# Study guide: a nanobody against ribosomal protein uL23

## The chemical problem

The target is large ribosomal subunit protein uL23 from Methanosarcinales, a protein that sits near the ribosome's exit tunnel. The site is a chemical patchwork. One target helix offers Asn37, Val40, Lys41, Met42 and Tyr43; a loop follows with Gly44, Phe45 and Thr46; a second helix adds Glu74, Ile75 and Arg78. A binder must therefore deal with charge, grease and a glycine that has no side chain to grip.

Target sequence: MNAIRYPFITEKAMMLMDENKLQFVVDTRANKTQVENDVVKMYGFTVKSVCTMTTMKGLKKALVTFNETDAAHEIATRIGLV

Starting binder sequence: QVQLQESGGGLVQPGGSLRLSCAASGSTSNIFAMGWYRQAPGKQRELVAAIYRGGITDYADSVKGRFTISRDNAKNTVYLQMNSLKPEDTAVYYCTARLRGSQEDYWGQGTQVTVSS

A model of the two together, with the target as the first chain:
Amino acid sequence: MNAIRYPFITEKAMMLMDENKLQFVVDTRANKTQVENDVVKMYGFTVKSVCTMTTMKGLKKALVTFNETDAAHEIATRIGLV
Amino acid sequence: QVQLQESGGGLVQPGGSLRLSCAASGSTSNIFAMGWYRQAPGKQRELVAAIYRGGITDYADSVKGRFTISRDNAKNTVYLQMNSLKPEDTAVYYCTARLRGSQEDYWGQGTQVTVSS
């Protein structure tokens, strides 16, 4: 199962890139470990932490903090957000 | 540029074991995944096992519990311990490396593994 569905893009989410963080909408069944593993497999950067949260509409989001400097920005560039 | 050198292939009887090795050299700092694919005659190439930065591993269902991938980070070398080998494991095994920031995977020349009585 791939835990990552798509990036979560808002102005606030884009501001978190300065802290080397990205948000993703993830599978509701995914736990933090599954999110970390799939992010590493997809993008090749290691993960410092994952926070998950569920919205009122039932979407699960993950806030991923990366170890490597500029990882969030490089990922965002690769997937077309910047 | 990355160069991959495989070793350890050969002929083995069913139930036997082999250990494949793959050493990466060149510009290896951006390698985030190394692994093994195999291709049997007349079949499509398939993933066998991969190991990622942080020690995350991935295995084809057909080899789970029999094969173990590991990595020596100091030597940039990946190993595939293959136990309880079956005739259907017969294939050319290719080492691969995936680099951050590159659209291309790197491939070794392949090593033949033959499981036959």

The binder is a nanobody, numbered here sequentially along its chain rather than by an antibody scheme. At the start, its Phe32 (CDR1) packs against target Gly44, Tyr52 (CDR2) against Lys41, and Ile56 (CDR2) against Asn37 and Val40. Asp58 (CDR2) forms a salt bridge with Lys41, while Arg100 (CDR3) hydrogen-bonds to the backbone of Gly44 and packs on Gly44 and Phe45.

No laboratory binding data inform this guide: every structure and every effect is computed. Each variant modifies the running best, and every replacement is in the binder.

## Phe32Ile with Tyr52Asp

In the starting design, Phe32 rests on target Gly44 and Tyr52 covers target Lys41. Indicate whether Phe32Ile plus Tyr52Asp raises, lowers, or preserves binding to the target.

Prediction: Lowers it. The start remains the running best. Neither new side chain is placed confidently. Both aromatic rings are gone, which may cost packing surface, but the pair cannot show which loss matters.

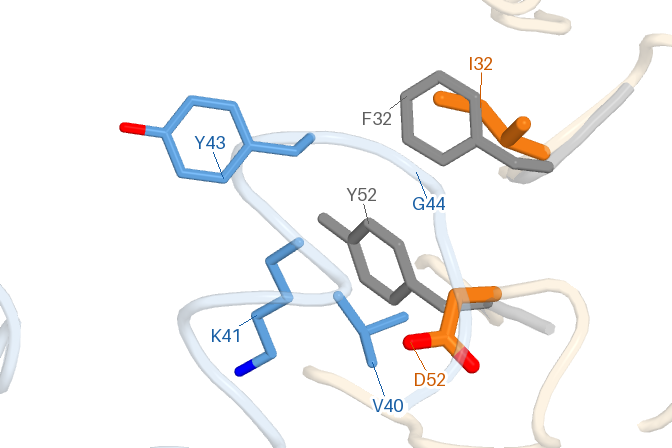
Phe32Ile and Tyr52Asp laid onto the earlier design's pose, near target Val40, Lys41, Tyr43 and Gly44; old side chains are gray, new ones orange and target residues blue. The close-ups each come from a single predicted structure, whose polar contacts are dashed; the discussion ignores those that don't recur across predictions.

## Arg53Ser with Gly101Trp

Arg53 (CDR2) only grazes target Val40, Gly44 and Thr46, and Gly101 (CDR3) just reaches target Arg78. Rate Arg53Ser plus Gly101Trp as a modification to the binder's binding.

Prediction: Beneficial, most likely. Both replacements are carried forward. Ser53 keeps the same glancing contacts, while Trp101 packs on target Phe45, Glu74, Ile75 and Arg78, and Phe32 now also packs on Lys41. A large aromatic side chain where there was none probably helps, though the variant does not separate the two changes.

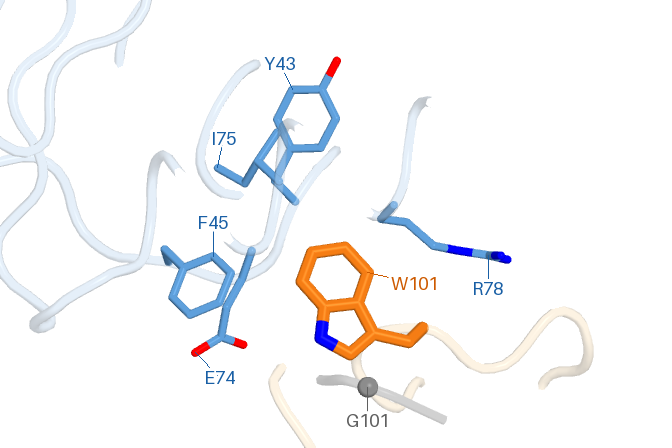
Gly101Trp beside target Tyr43, Phe45, Glu74, Ile75 and Arg78.

## Phe32Val with Tyr52Val

Phe32 now packs on target Lys41 and Gly44, and Tyr52 on Lys41. True or false: Phe32Val plus Tyr52Val makes the binder a weaker binder of the target.

Prediction: True, it becomes much weaker. The running best stands. Neither valine has a trustworthy position. Two small aliphatic side chains likely cover less of Lys41 than two aromatic ones, but the blame cannot be divided.

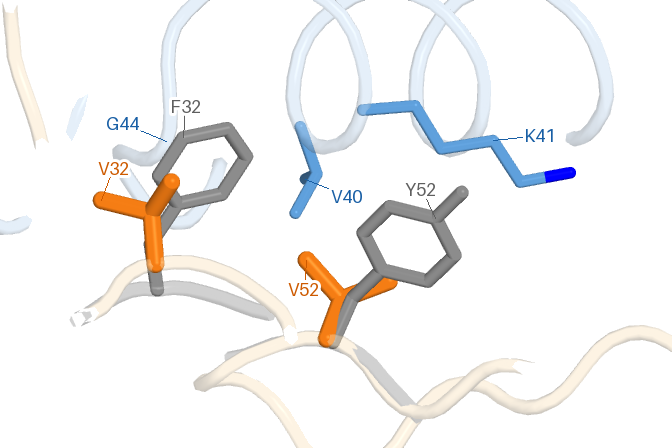
Phe32Val and Tyr52Val laid onto the earlier design's pose, with target Val40, Lys41 and Gly44.

## Arg100Lys

Arg100 hydrogen-bonds to the backbone of target Gly44 and packs on Gly44 and Phe45. I was wondering whether you might tell me if the Arg100Lys change makes this binder a weaker binder of the target.

Prediction: Yes, a far weaker binder. Arg100 stays. The model cannot settle Lys100 into a reliable position. Lysine keeps the positive charge but has fewer hydrogen-bonding groups, so charge alone is probably not enough here.

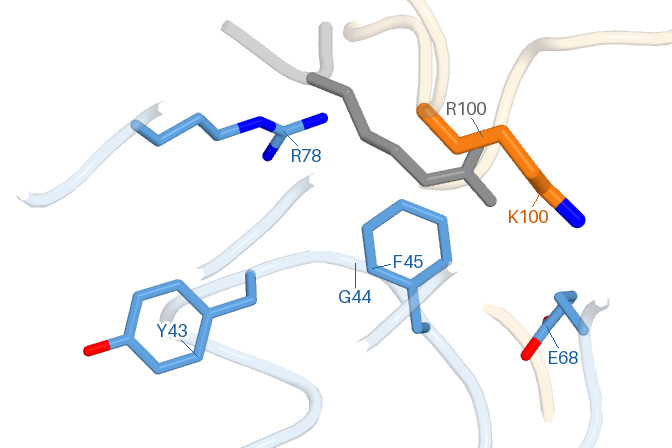
Arg100Lys near target Tyr43, Gly44, Phe45, Glu68 and Arg78.

## Arg100Ile with Trp101Gly

Arg100 has the contacts just described, and Trp101 packs on target Phe45, Glu74, Ile75 and Arg78. Does the Arg100Ile, Trp101Gly variant hold on to the target more tightly?

Prediction: Seemingly not; its grip loosens greatly. Both original residues are kept. The contacts of Ile100 and Gly101 cannot be read with confidence. Isoleucine cannot hydrogen-bond through its side chain and glycine offers no ring, so either loss could contribute.

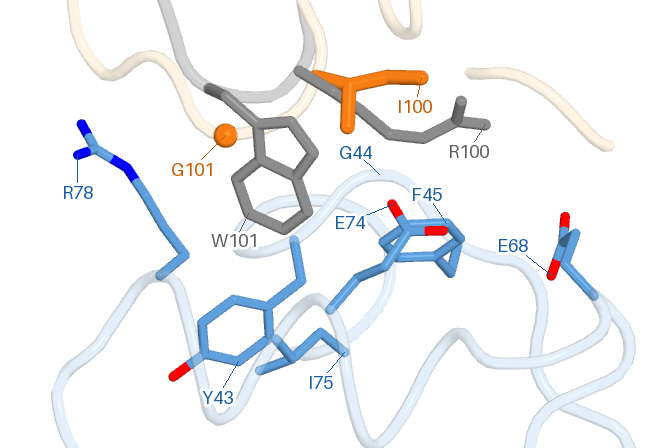
Trp101Gly and Arg100Ile laid onto the earlier design's pose, with target Tyr43, Gly44, Phe45, Glu68, Glu74, Ile75 and Arg78.

## Phe32Ile with Ser102Glu

Phe32 packs on target Lys41 and Gly44; Ser102 (CDR3) has no steady contact with the target. Does Phe32Ile plus Ser102Glu render the binder less effective at binding the target?

Prediction: No, more effective. Both replacements join the running best. Ile32 packs on Gly44 alone, and Glu102 still has no steady contact. Elsewhere, Ser53 gains packing on Gly44 and a hydrogen bond to its backbone; Arg100 gains one to the backbone of Tyr43 but no longer packs on Gly44. The gain may come from this resettling of neighbors, and neither replacement can claim it alone.

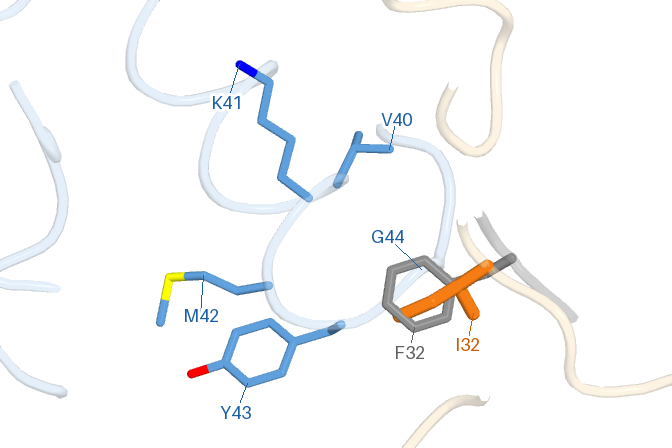
Phe32Ile near target Val40, Lys41, Met42, Tyr43 and Gly44.

## Ile56Gly with Trp101Phe

Ile56 packs on target Asn37 and Val40. Trp101 now packs on Tyr43, Phe45, Glu74, Ile75 and Arg78, hydrogen-bonds to Glu74, and makes a further hydrogen bond to Arg78 through its own backbone. Indicate whether Ile56Gly plus Trp101Phe raises, lowers, or preserves binding to the target.

Prediction: Lowers it, by a large margin. Neither change is kept. Both new residues lack a dependable pose. Phenylalanine is aromatic but smaller and cannot hydrogen-bond through its side chain, while glycine removes Ile56's greasy surface; the two effects are entangled.

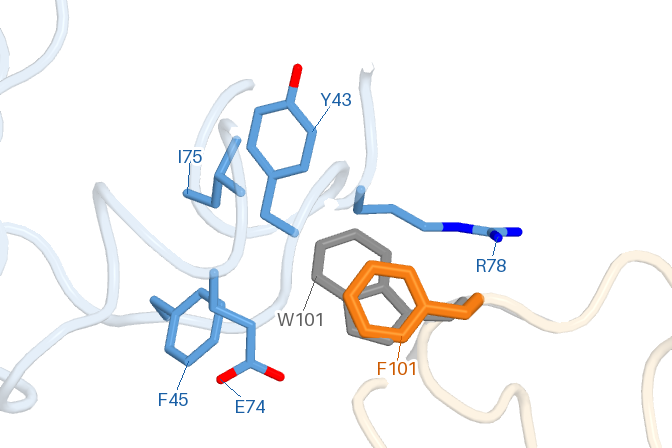
Trp101Phe laid onto the earlier design's pose, with target Tyr43, Phe45, Glu74, Ile75 and Arg78.

## Ile32Leu

Ile32 packs on target Gly44. Rate Ile32Leu as a modification to the binder's binding.

Prediction: Harmful, most likely, and strongly so. Ile32 stays. Leu32 still packs on Gly44, so the contacts do not explain the drop. The two side chains are equally greasy and differ in where they branch, which hints that shape matters here.

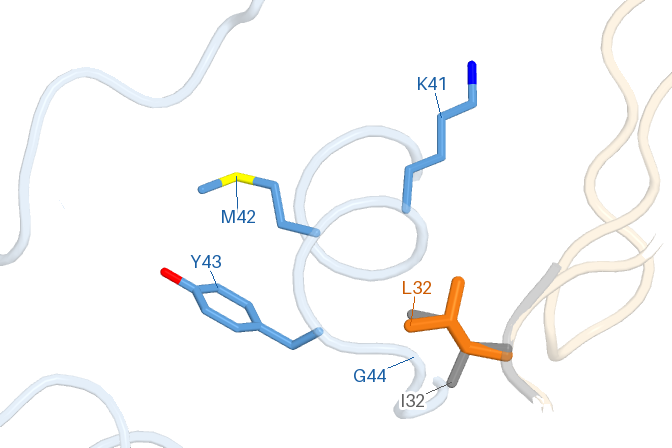
Ile32Leu near target Lys41, Met42, Tyr43 and Gly44.

## Ser53Arg

Ser53 hydrogen-bonds to the backbone of target Gly44 and packs on that residue. True or false: Ser53Arg makes the binder a weaker binder of the target.

Prediction: False, it becomes a stronger binder. The replacement is carried forward, returning position 53 to its starting residue. Arg53 makes the same listed contacts as Ser53, so they leave the gain unexplained.

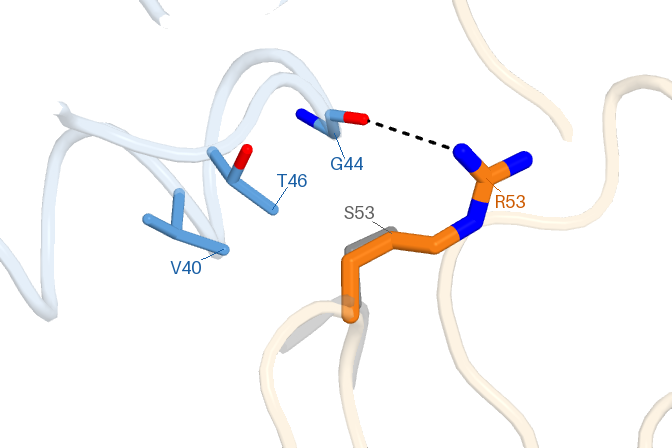
Ser53Arg near target Val40, Gly44 and Thr46.

## Tyr52Leu with Arg53His

Tyr52 packs on target Lys41; Arg53 packs on Gly44 and hydrogen-bonds to its backbone. I was wondering whether you might tell me if the Tyr52Leu, Arg53His change makes this binder a weaker binder of the target.

Prediction: Yes, a much weaker binder. The running best is unchanged. Neither replacement is modelled with confidence. Leucine is greasy but not aromatic, which may suit Lys41 less well; histidine's share is unknown.

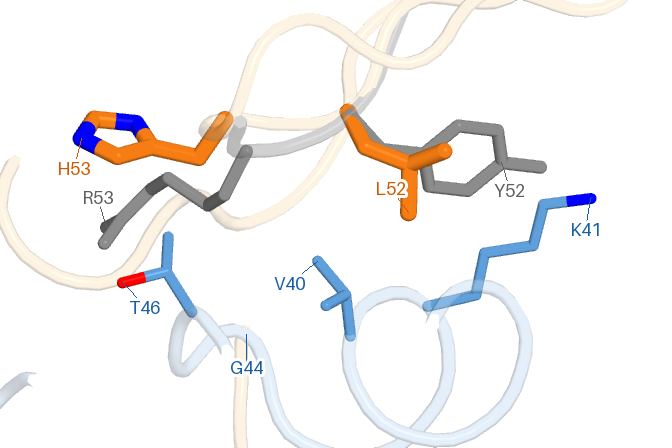
Tyr52Leu and Arg53His laid onto the earlier design's pose, with target Val40, Lys41, Gly44 and Thr46.

## Tyr52Ala

Tyr52 still packs on target Lys41. Does the Tyr52Ala variant hold on to the target more tightly?

Prediction: Seemingly not; its grip loosens greatly. Tyr52 stays. Ala52 has no clear modelled position. With a single replacement, the loss traces to this position: alanine is probably too small to cover Lys41.

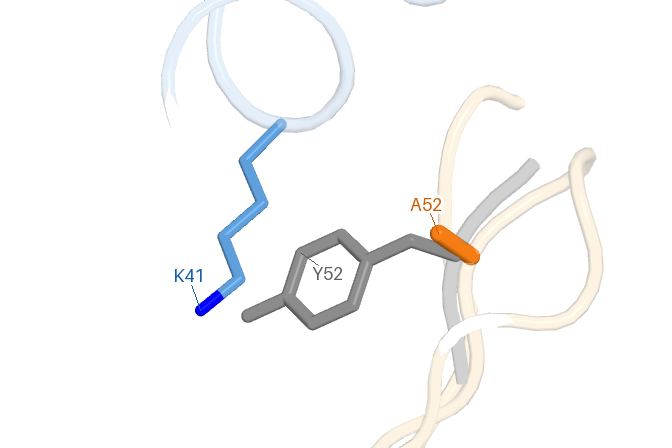
Tyr52Ala laid onto the earlier design's pose, with target Lys41.

## Arg53Lys with Trp101Gly

Arg53 packs on target Gly44 and hydrogen-bonds to its backbone. Trp101 packs on Tyr43, Phe45, Glu74, Ile75 and Arg78, with hydrogen bonds to Glu74 and, from its backbone, to Arg78. Does Arg53Lys plus Trp101Gly render the binder less effective at binding the target?

Prediction: Yes, far less effective. Both original residues are kept. Lys53 merely brushes Val40, Gly44, Thr46 and Glu68, Gly101 skims Arg78, and Arg100 loses its hydrogen bond to the Tyr43 backbone. Removing the large indole side chain likely hurts, but the lysine may also contribute.

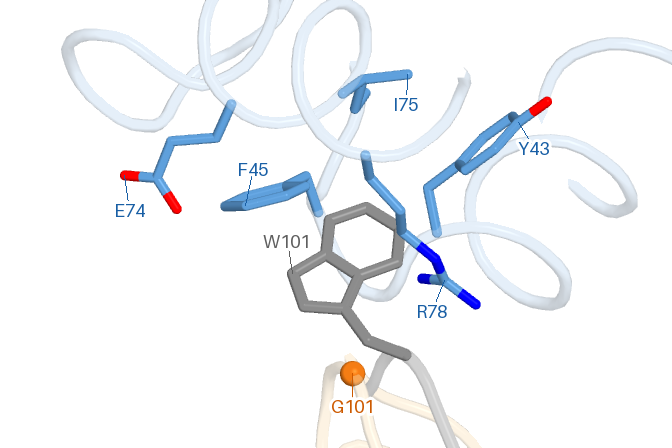
Trp101Gly near target Tyr43, Phe45, Glu74, Ile75 and Arg78.

## Ile32Leu with Tyr52Gln

Ile32 packs on target Gly44 and Tyr52 on Lys41. Indicate whether Ile32Leu plus Tyr52Gln raises, lowers, or preserves binding to the target.

Prediction: Lowers it, and by a lot. Neither is adopted. No firm contacts can be assigned to Leu32 or Gln52. Glutamine is polar but has no ring, a likely drawback against Lys41, although Ile32Leu is already predicted to be harmful alone.

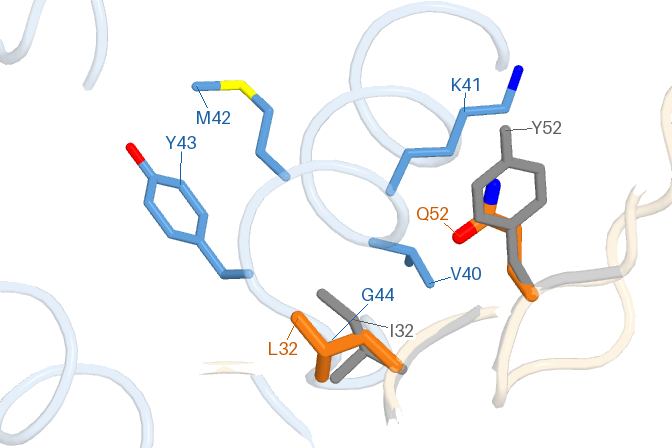
Ile32Leu and Tyr52Gln laid onto the earlier design's pose, with target Val40, Lys41, Met42, Tyr43 and Gly44.

## Ile32Leu with Gly54Asp

Ile32 packs on target Gly44, and Gly54 (CDR2) makes only a passing contact with Thr46. Rate Ile32Leu plus Gly54Asp as a modification to the binder's binding.

Prediction: Harmful, most likely, and severely. The running best holds. Both new side chains are poorly defined in the model. Since Ile32Leu alone is predicted to cause a large loss, Gly54Asp cannot be judged from this pair.

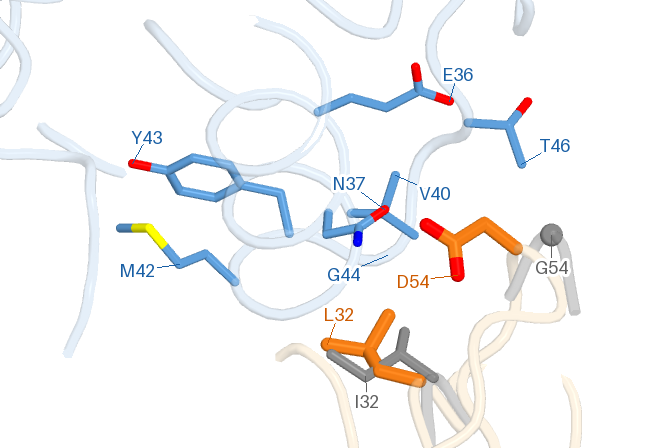
Ile32Leu and Gly54Asp laid onto the earlier design's pose, with target Glu36, Asn37, Val40, Met42, Tyr43, Gly44 and Thr46.

## Tyr52Asp

Tyr52 packs on target Lys41. True or false: Tyr52Asp makes the binder a weaker binder of the target.

Prediction: True, it becomes much weaker. Tyr52 stays. Asp52 finds no secure place in the model. Its negative charge could in principle attract Lys41, but that apparently does not replace the lost aromatic surface.

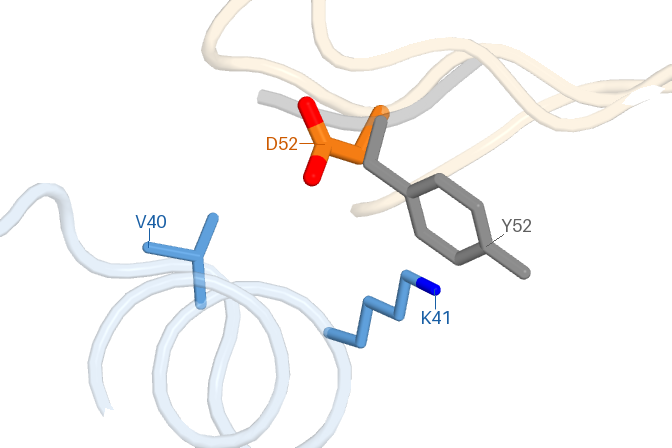
Tyr52Asp laid onto the earlier design's pose, with target Val40 and Lys41.

## Ile56Tyr with Trp101Phe

Ile56 packs on target Asn37 and Val40; Trp101 keeps its broad packing and its hydrogen bonds to Glu74 and Arg78. I was wondering whether you might tell me if the Ile56Tyr, Trp101Phe change makes this binder a weaker binder of the target.

Prediction: Yes, a far weaker binder. Both original residues remain. The poses of Tyr56 and Phe101 are too uncertain to interpret. Tyrosine is bulkier than isoleucine and phenylalanine smaller than tryptophan, so a poor fit at either position is possible.

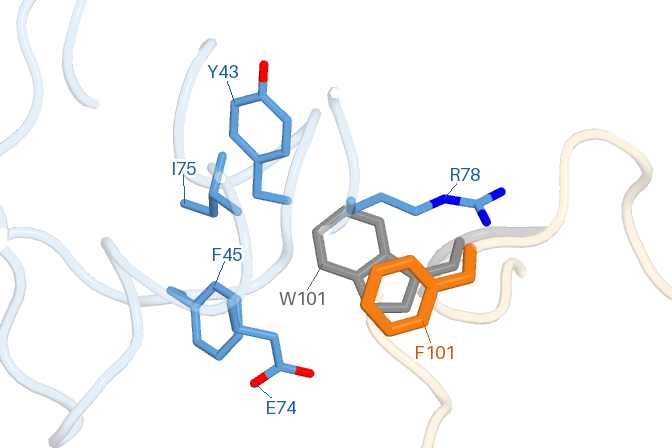
Trp101Phe laid onto the earlier design's pose, with target Tyr43, Phe45, Glu74, Ile75 and Arg78.

## Arg100Phe with Trp101Ser

Arg100 hydrogen-bonds to the backbones of target Tyr43 and Gly44 and packs on Phe45, while Trp101 has the contacts given above. Does the Arg100Phe, Trp101Ser variant hold on to the target more tightly?

Prediction: Seemingly not; its grip loosens greatly. Neither change is kept. Phe100 and Ser101 have no reliable placement. Phenylalanine cannot supply arginine's hydrogen bonds, and serine is far smaller than tryptophan; either could weaken the interface.

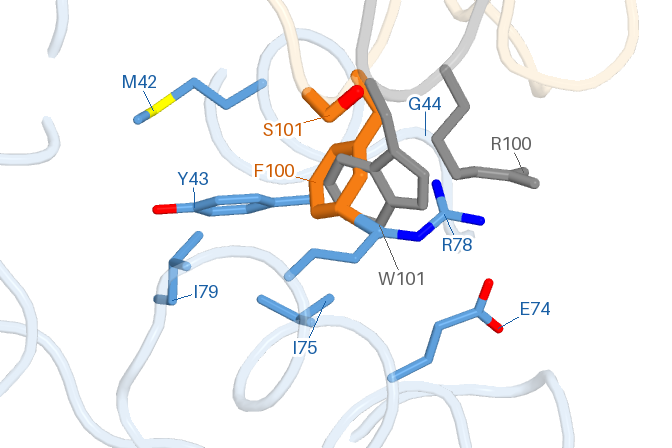
Arg100Phe and Trp101Ser near target Met42, Tyr43, Gly44, Glu74, Ile75, Arg78 and Ile79.

## The overall best

The overall best is the running best set by Ser53Arg. It differs from the start by Phe32Ile, Gly101Trp and Ser102Glu, and is predicted to bind far better. Confidence in its modelled interface is moderate.

Overall best binder sequence: QVQLQESGGGLVQPGGSLRLSCAASGSTSNIIAMGWYRQAPGKQRELVAAIYRGGITDYADSVKGRFTISRDNAKNTVYLQMNSLKPEDTAVYYCTARLRWEQEDYWGQGTQVTVSS

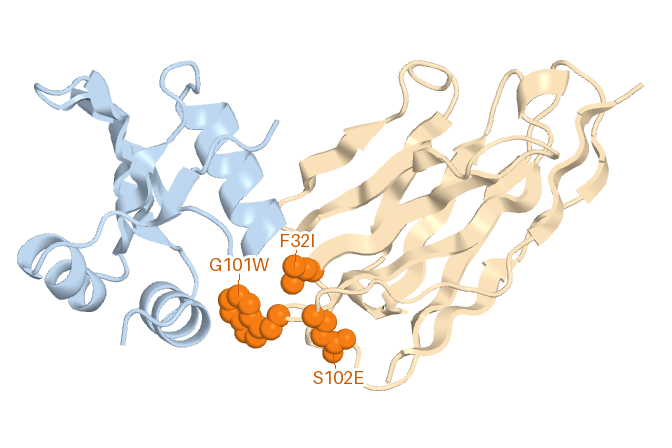
The whole final complex, with the target pale blue, the binder pale orange and side chains that differ from the start shown as orange spheres.

## What this target wants from a binder

The predictions favor an aromatic tyrosine at position 52, over target Lys41. Alanine and aspartate each fail there alone, and valine, leucine and glutamine fail in pairs. Position 100 favors arginine, whose side chain bonds to the exposed backbone at Tyr43 and Gly44; lysine alone is not an adequate substitute.

Position 101 favors tryptophan, which spans Tyr43, Phe45 and the second helix. Glycine, phenylalanine and serine all accompany large losses, though always alongside another change. Position 53 favors arginine over serine in the latest background; lysine and histidine appear only in losing pairs.

At position 32, isoleucine is preferred to leucine, but its advantage over phenylalanine is unproven because Ser102Glu arrives with it. Ile56 is best left in place against Asn37 and Val40, with the caution that its replacements are never tested alone. Asp58, paired with Lys41, is never varied, so keeping it is simply prudent. Above all, avoid shrinking the aromatic side chains at 52 and 101 or trading away Arg100.